Fitting a minibinder to a Dictyobacter oxidoreductase

This site asks a binder to handle two kinds of chemistry at once. Leucines, isoleucines and a tryptophan offer a greasy surface, while nearby arginines and a lysine carry positive charges that need water or a polar partner. The target is a PPOX class F420-dependent oxidoreductase from Dictyobacter, and the binder is a 90-residue minibinder. Nothing here is measured: every structure and every effect on binding is a computed prediction.

Target sequence: MSIEKEQASTPVSFDYLNGEQFILLKTFRKSGQAVPTPVWFAQDQGKLYITTMKGAAKVKRIHNNGSVLLAPCNRGGAVHGPEISGLGRELPLSEQPHAKEVLARKYGLLYKIIMTIGKLRKTQQTILEIQPGQ

Starting binder: NDELIRRLRRALRRARRLLARVEDDDDDAATRARIADAMDDILRALAAIVRALEDGGLTPSQRRTLRRLFFEFIDIFARFYDRYDDNSPF

A model of the two together, with the target as the first chain:
């Protein structure tokens, strides 16, 4: 006779990120090597939105492998909370206006400056969406 | 306002020193974090300049200096991005 051990389920929500300014986002190379980057994020309806430059390597990595890890961090990347899994994708253009509103609501003037820099440099931002992992 | 300009000049010097020290293909986590931190500092410097230019109370000389610094910060931001776009927090 054996006693089955129940594993504690992993958190399935991003609620613990409320009040945080940065997450350390880990995306993965084809080799499996993790690439950690502190990023801005904004939460809405159980999802995270991340703004980034359209040509950034993290966008390419998510296209290849949408599985990510994330944890709350300070602006220098020092983690101060649990790491959890997520599933990321680049949003199609039709879905980006809502995500931009959510990001602008959180970051205010700073977000407007990022968008202005893009216009002056003729570069484009895009949006990554992260849903909680299983 | 002169205090702000001094702070902005120090911030610009810090950013230039970091850019000069990091190698083009340096990919370790500590370097990525320093680059992300520097880009966030540059963005906040740009925000401070915008606020100062909007709030008024500047001499013509201070206004010219802040406009010059704004474009210097835009330039250093672009140099970080061109070299280290994967490390950007945005």
């Amino acid at each position: 006779m054996s006693i089955e051990k129940e594993q504690a389920s992993t958190p399935v929500s991003f609620d613990y990120l409320n009040g945080e300014q940065f997450i350390l986002l880990k995306t993965f190379r084809k080799s499996g090597q993790a690439v950690p980057t502190p990023v801005w994020f904004a939460q809405d309806q159980g999802k995270l939105y991340i703004t980034t430059m359209k040509g950034a390597a993290k966008v390419k990595r998510i296209h290849n492998n949408g599985s990510v890890l994330l944890a709350p961090c300070n602006r220098g990347g020092a983690v101060h909370g649990p790491e959890i899994s997520g599933l990321g994708r680049e949003l199609p253009l039709s879905e980006q206006p809502h995500a931009k509103e959510v990001l602008a609501r959180k970051y205010g003037l700073l977000y407007k400056i990022i968008m202005t820099i893009g216009k002056l440099r003729k570069t484009q931002q895009t949006i990554l969406e992260i849903q909680p992992g299983q | 306002n002169d205090e702000l300009i001094r702070r902005l000049r120090r911030a610009l010097r810090r950013a230039r020193r970091l850019l000069a020290r990091v190698e083009d293909d340096d990919d370790d986590a500590a370097t990525r974090a320093r680059i992300a931190d520097a880009m966030d500092d540059i963005l906040r410097a740009l925000a401070a300049i915008v606020r100062a230019l909007e709030d008024g109370g500047l001499t013509p000389s201070q206004r010219r200096t802040l406009r010059r610094l704004f474009f210097e910060f835009i330039d250093i931001f672009a140099r970080f991005y061109d070299r280290y776009d994967d490390n950007s927090p945005f």

Each mutant is made from the current lead, initially the starting binder, and its substitutions are carried forward only if it takes the lead. All substitutions are in the binder.

Q: In binder helix 2, L43 rests against target W40, L110, I113 and I114, and R51 against target L109. In helix 3, A78 meets target R121. Do L43F, R51Y and A78L leave binding unchanged?

A: No, predicted binding falls sharply, and the mutant has no reliable placement on the target. Added bulk may crowd the interface, but no single substitution can be blamed.

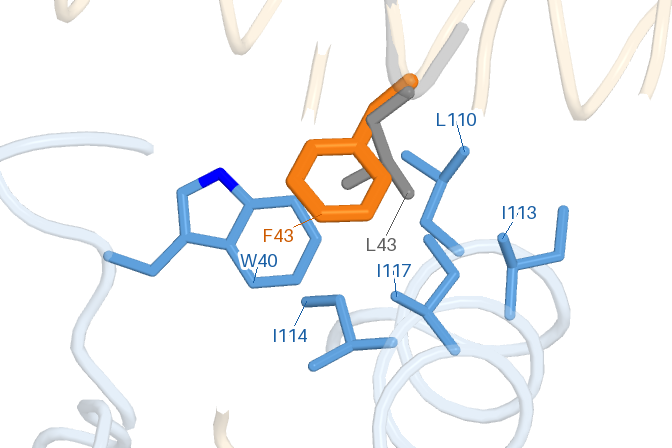
L43F near target W40, L110, I113 and I114, with the old side chain gray, the new one orange and target residues blue. These views use one predicted model apiece and draw its polar contacts as dashes; the text follows the consensus of the predictions, so the two can differ.

Q: Binder A47 touches target L109. In the binder's tail loop, D85 grazes target G55, A56 and K58, and F90 lies against target W40 and I114. Would a mutant with A47S, D85N and F90W outcompete the current lead?

A: No, it is predicted to lose. Its position is too uncertain to assign contacts, though serine may suit the leucine poorly and tryptophan may be too large.

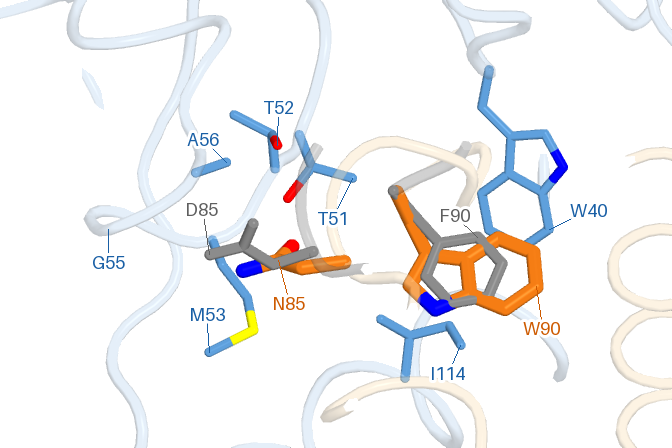
F90W and D85N with target W40, G55, A56 and I114.

Q: Binder A33, in helix 2, skims target G76. Binder P89 touches target V39 and shares a backbone hydrogen bond with target W40, which binder F90 also contacts. Which binds more strongly, the current lead or a mutant with A33Q, P89V and F90I?

A: The lead is predicted to be stronger. Q33 settles against target G76, V89 meets target F22 and keeps the hydrogen bond, and I90 retains target W40 and I114. These contacts do not explain the loss, although removing proline may loosen the tail.

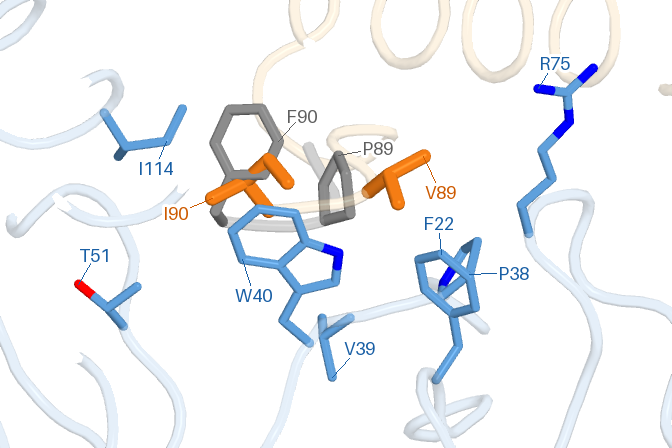
P89V and F90I with target F22, V39, W40 and I114.

Q: Binder D82, in helix 3, has no consistent partner on the target. Suppose D82E is introduced. What happens to binding?

A: Little change is predicted. The longer glutamate reaches target R121 to form a salt bridge, but an exposed ion pair may barely repay the cost of displacing water. The substitution is not kept.

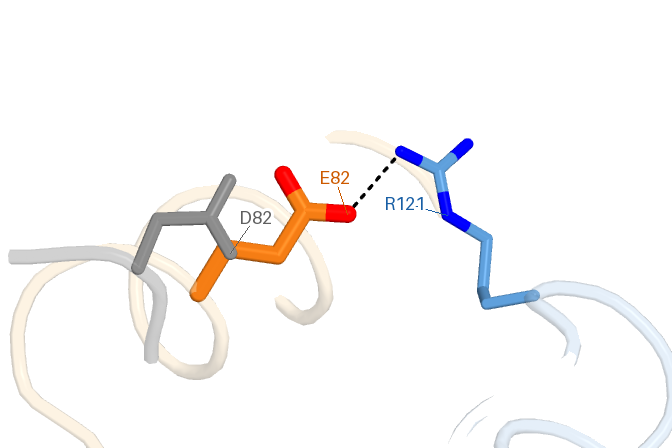
D82E with target R121.

Q: Binder L46, in helix 2, leans on target I113. Does L46H leave binding unchanged?

A: No, computed binding drops steeply, and no dependable arrangement emerges. The likely reason is that a polar ring makes a poor replacement for leucine against a hydrocarbon side chain.

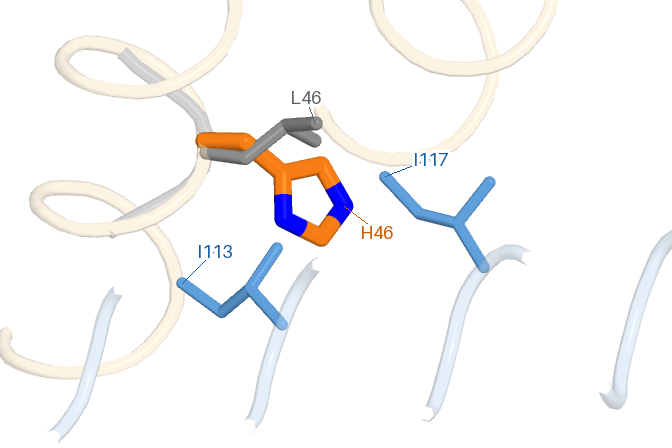
L46H with target I113 and I117.

Q: Binder loop residue D27 pairs with target R29. Binder D86 touches target A57, hydrogen-bonds to the backbone of target K58 and forms a salt bridge with target R61, while binder F90 covers target W40 and I114. Would D27T, D86S and F90M together outcompete the current lead?

A: No, the mutant is expected to lose badly, and its contacts cannot be trusted. Removing two acids that face arginines is a plausible cost, with methionine's share unknown.

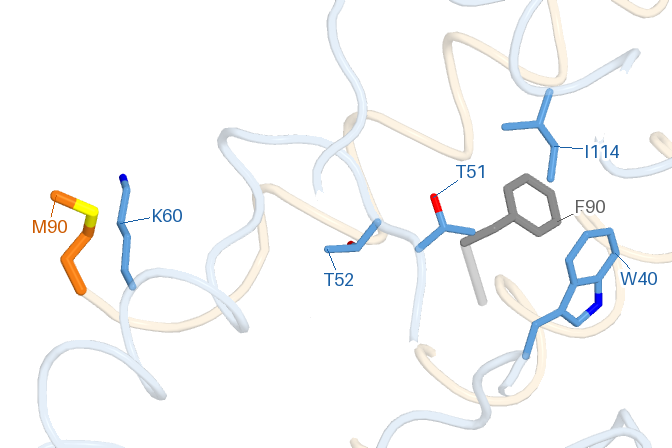
F90M with target W40, T51 and I114.

Q: In binder helix 2, D40 pairs with target R75 and L46 touches target I113. Binder D86 engages target A57, K58 and R61. How does a mutant with D40G, L46Q and D86Y rank against the current lead?

A: The lead is predicted to bind far more strongly, and the mutant finds no convincing fit. Lost charges, a polar group on a greasy patch and glycine's tendency to loosen helices could all contribute.

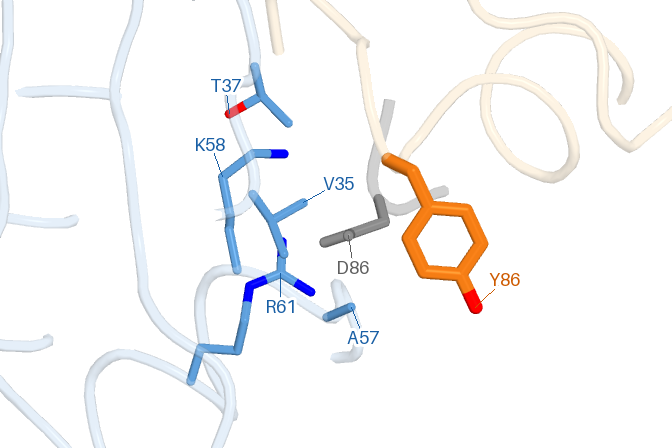
D86Y with target A57, K58 and R61.

Q: In binder helix 2, A29 brushes target P36, R32 hydrogen-bonds to that proline's backbone, and L43 sits among target W40, L110, I113 and I114. Suppose A29I, R32F and L43Y are introduced. What happens to binding?

A: It is predicted to weaken, and the binder shifts. I29 grazes target G76, F32 meets target P38, and Y43 lies on target L109, L110 and I113. Some contacts form elsewhere, but binder D41 loses its salt bridge to target R75. Tyrosine may not fit where leucine does, though its effect is not isolated.

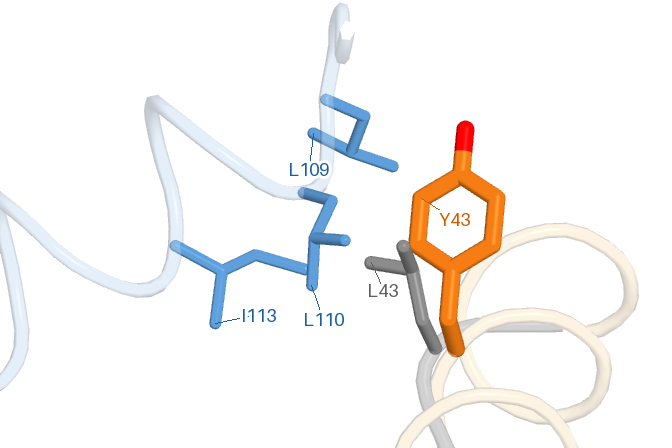
L43Y with target L109, L110 and I113.

Q: F90, the binder's last residue, contacts target W40 and I114. Does F90Q alone leave binding unchanged?

A: No, modelled binding goes down. The binder moves, Q90 lies against target R29, and binder D86 lets go of target A57 and K58. A polar amide probably cannot hold the tail at the hydrophobic patch.

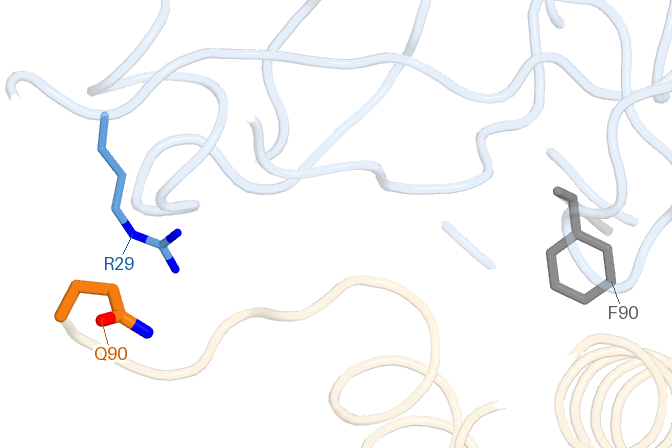
F90Q with target R29.

Q: In binder helix 3, A78 touches target R121 and Y81 touches target M53, while the tail's F90 meets target W40 and I114. Would a mutant with A78P, Y81K and F90E outcompete the current lead?

A: No, it is predicted to fall far behind, with no clear binding orientation. Proline may disrupt the helix, and the other two substitutions put charges where aromatic rings meet nonpolar partners.

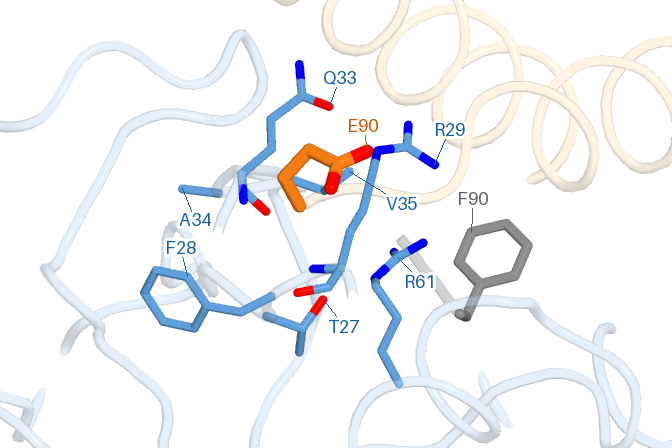
F90E with target R29, V35 and R61.

Q: Binder D86 sits by target A57 and K58 and pairs with target R61. Which binds more strongly, D86R or the current lead?

A: The prediction favors the lead. The mutant cannot be placed with confidence, but reversing the charge presumably turns attraction to this basic stretch into repulsion.

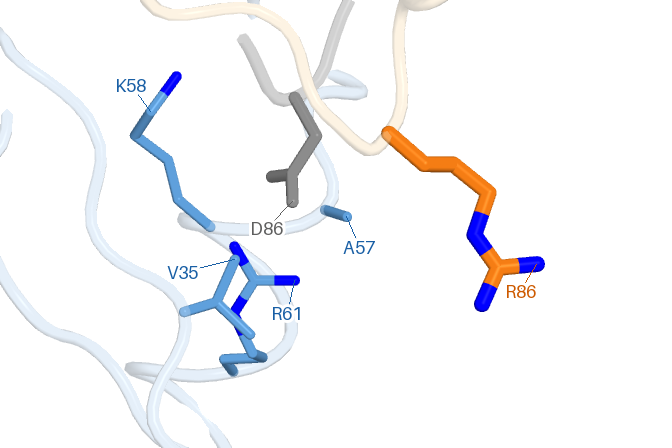
D86R with target A57, K58 and R61.

Q: Suppose F90A removes the binder ring that rests on target W40 and I114. What happens to binding?

A: It is expected to weaken. In a shifted complex, A90 only brushes target R29, and binder L43 also loses target W40 and I114. A methyl group seems too small to secure the tail, and new contacts elsewhere apparently do not compensate.

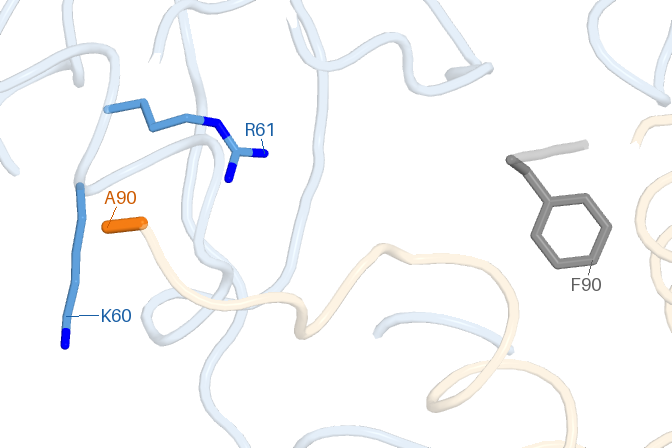
F90A with target K60 and R61.

Q: Along binder helix 2, D41 pairs with target R75, L46 touches target I113, and A47 touches target L109. Do D41E, L46M and A47F leave binding unchanged?

A: No, predicted binding is much weaker, and the geometry is unresolved. The first two substitutions preserve charge or greasiness, so crowding by phenylalanine is a reasonable but unproven suspect.

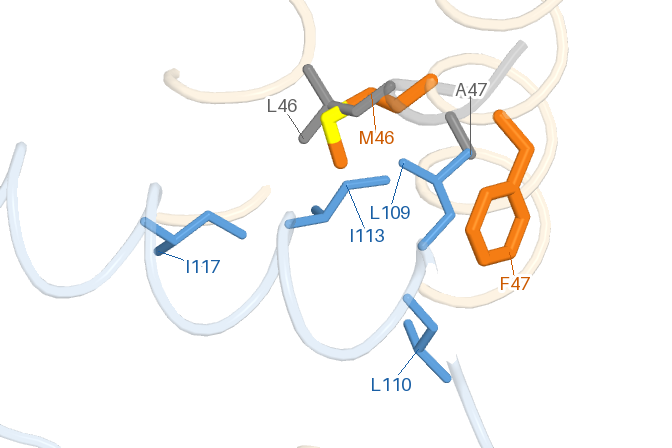
A47F and L46M with target L109, L110, I113 and I117.

Q: F90D puts an acid in place of the binder ring that contacts target W40 and I114. Would this mutant outcompete the current lead?

A: No, it is predicted to lose. The binder repositions, leaving D90 in glancing contact with target R29, A57 and R61. Binder D85 gains a salt bridge to target K58, but binder P89 loses its backbone bond to target W40. Burying a charge at the old spot is probably too costly.

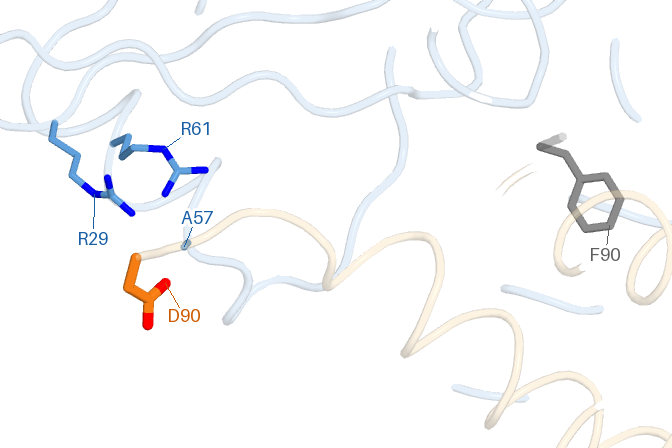
F90D with target R29, A57 and R61.

Q: Binder L43 and F90 both contact target W40 and I114, and binder A47 meets target L109. How does a mutant with L43Q, A47V and F90Y rank against the current lead?

A: The lead is far stronger in the prediction, and the mutant yields no trustworthy complex. An amide and a hydroxyl may be unwelcome in the hydrophobic cluster, and valine may add crowding.

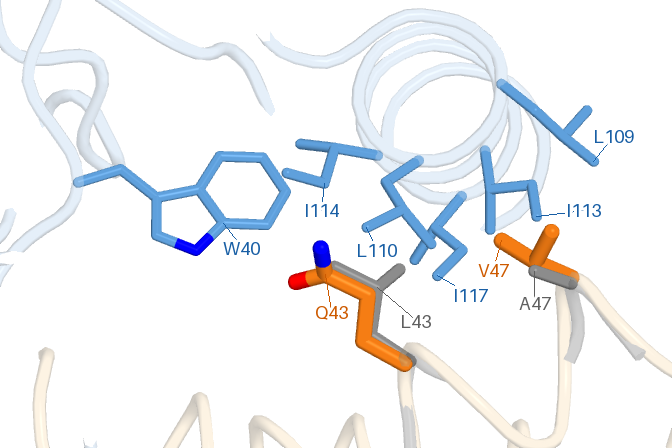
L43Q and A47V with target W40, L109, I113 and I114.

Q: Suppose D86E lengthens the binder acid that engages target A57, K58 and R61. What happens to binding?

A: Computed binding stays about the same, so the lead is retained. E86 still touches target A57 but loses the hydrogen bond and salt bridge. Taken with D86R, this suggests that the sign of the charge matters more than those particular bonds.

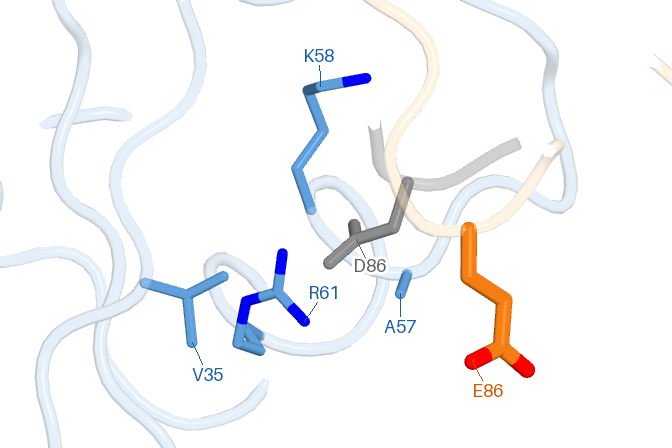
D86E with target A57, K58 and R61.

Q: Binder D27 pairs with target R29, binder R44 in helix 2 sits near the like charge of target R75, and binder F90 contacts target W40 and I114. Do D27P, R44F and F90M leave binding unchanged?

A: No, predicted binding falls a long way, leaving no reliable contacts to inspect. Any relief of repulsion seems outweighed, perhaps by the lost salt bridge or the altered tail.

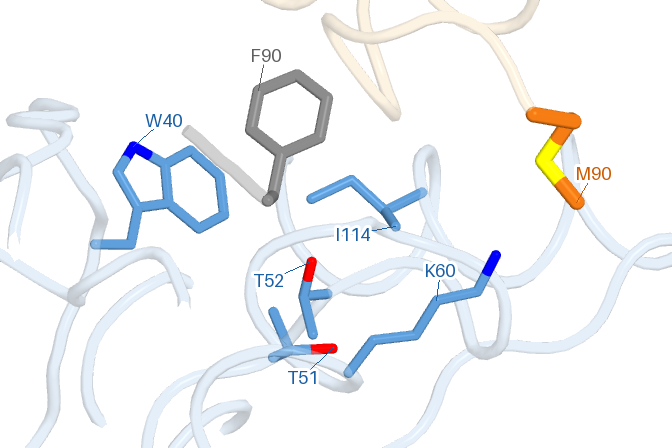
F90M with target W40, T51 and I114.

Q: F90V swaps the binder ring on target W40 and I114 for a short, branched side chain. Would this mutant outcompete the current lead?

A: Yes, by a wide predicted margin, and it becomes the current lead. V90 keeps both partners, adds target T51 and makes a backbone hydrogen bond to target K58. Binder F71 and I74 reach target L120, and binder Y81 hydrogen-bonds to target T52, although binder D86 releases target A57 and K58. Valine is probably greasy enough to hold the patch yet compact enough to let the binder seat better. The similar isoleucine appears only alongside two other substitutions, so that loss may reflect either its extra carbon or its companions.

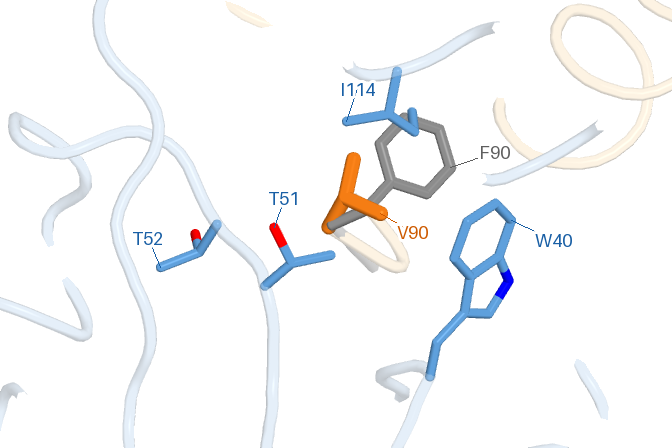
F90V with target W40, T51, T52 and I114.

Q: With V90 in place, binder L43 touches target W40 and I114. In binder helix 3, I74 touches target I117, L120 and R121, and A78 meets the same arginine. Which binds more strongly, the current lead or a mutant adding L43V, I74V and A78G?

A: The mutant is predicted to be stronger and takes the lead. V43 keeps both partners, V74 keeps target I117 and L120, and G78 only grazes target R121, which now forms a salt bridge with binder D82. Smaller side chains may let the helices settle more comfortably, but the credit belongs to the set. The bridge alone is a doubtful explanation, since D82E makes a similar one without a predicted gain.

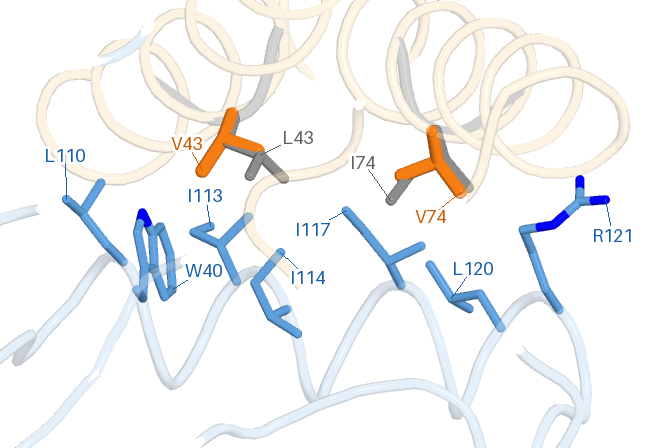
L43V and I74V with target W40, I114, I117, L120 and R121.

The best design overall carries L43V, I74V, A78G and F90V. It is predicted to bind far better than the starting binder, with a confidently modelled interface.

Final binder: NDELIRRLRRALRRARRLLARVEDDDDDAATRARIADAMDDIVRALAAIVRALEDGGLTPSQRRTLRRLFFEFVDIFGRFYDRYDDNSPV

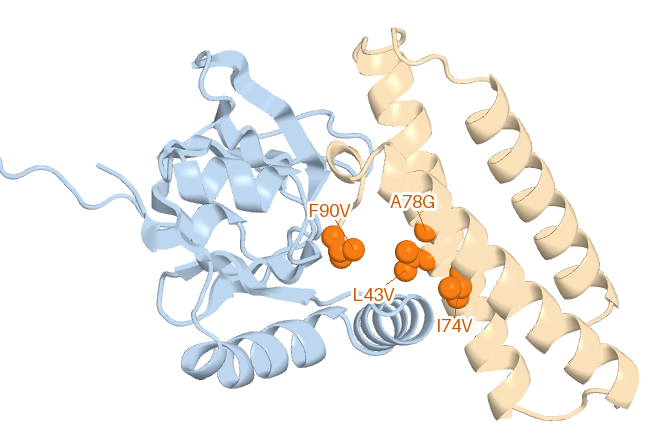
The final complex, with the target pale blue, the binder pale orange and side chains that differ from the start as orange spheres.

The predictions favor compact hydrophobic side chains against target W40 and I114. The clearest case is valine at binder position 90, where phenylalanine does less well and alanine, glutamine and aspartate do worse still. Valines at binder positions 43 and 74 with glycine at 78 are favored as a group. Binder L46, A47, V50, F71 and F77 extend the nonpolar cover along target L109, I113, I117 and L120.

Around that core, the favored design meets positive charges with acids: binder D37, D40 and D41 at target R75, binder D82 at target R121, and binder D86 at target R61. Glutamate looks tolerable at 82 and 86, at least in the starting binder. The tail adds backbone hydrogen bonds, from binder P89 to target W40 and from binder V90 to target T52 and K58.

The predictions argue against histidine at binder position 46, arginine at 86, and a polar or very small residue at 90. More tentatively, because the evidence comes from combined substitutions, they also discourage extra bulk at binder positions 43, 47 and 78, and proline within helix 3.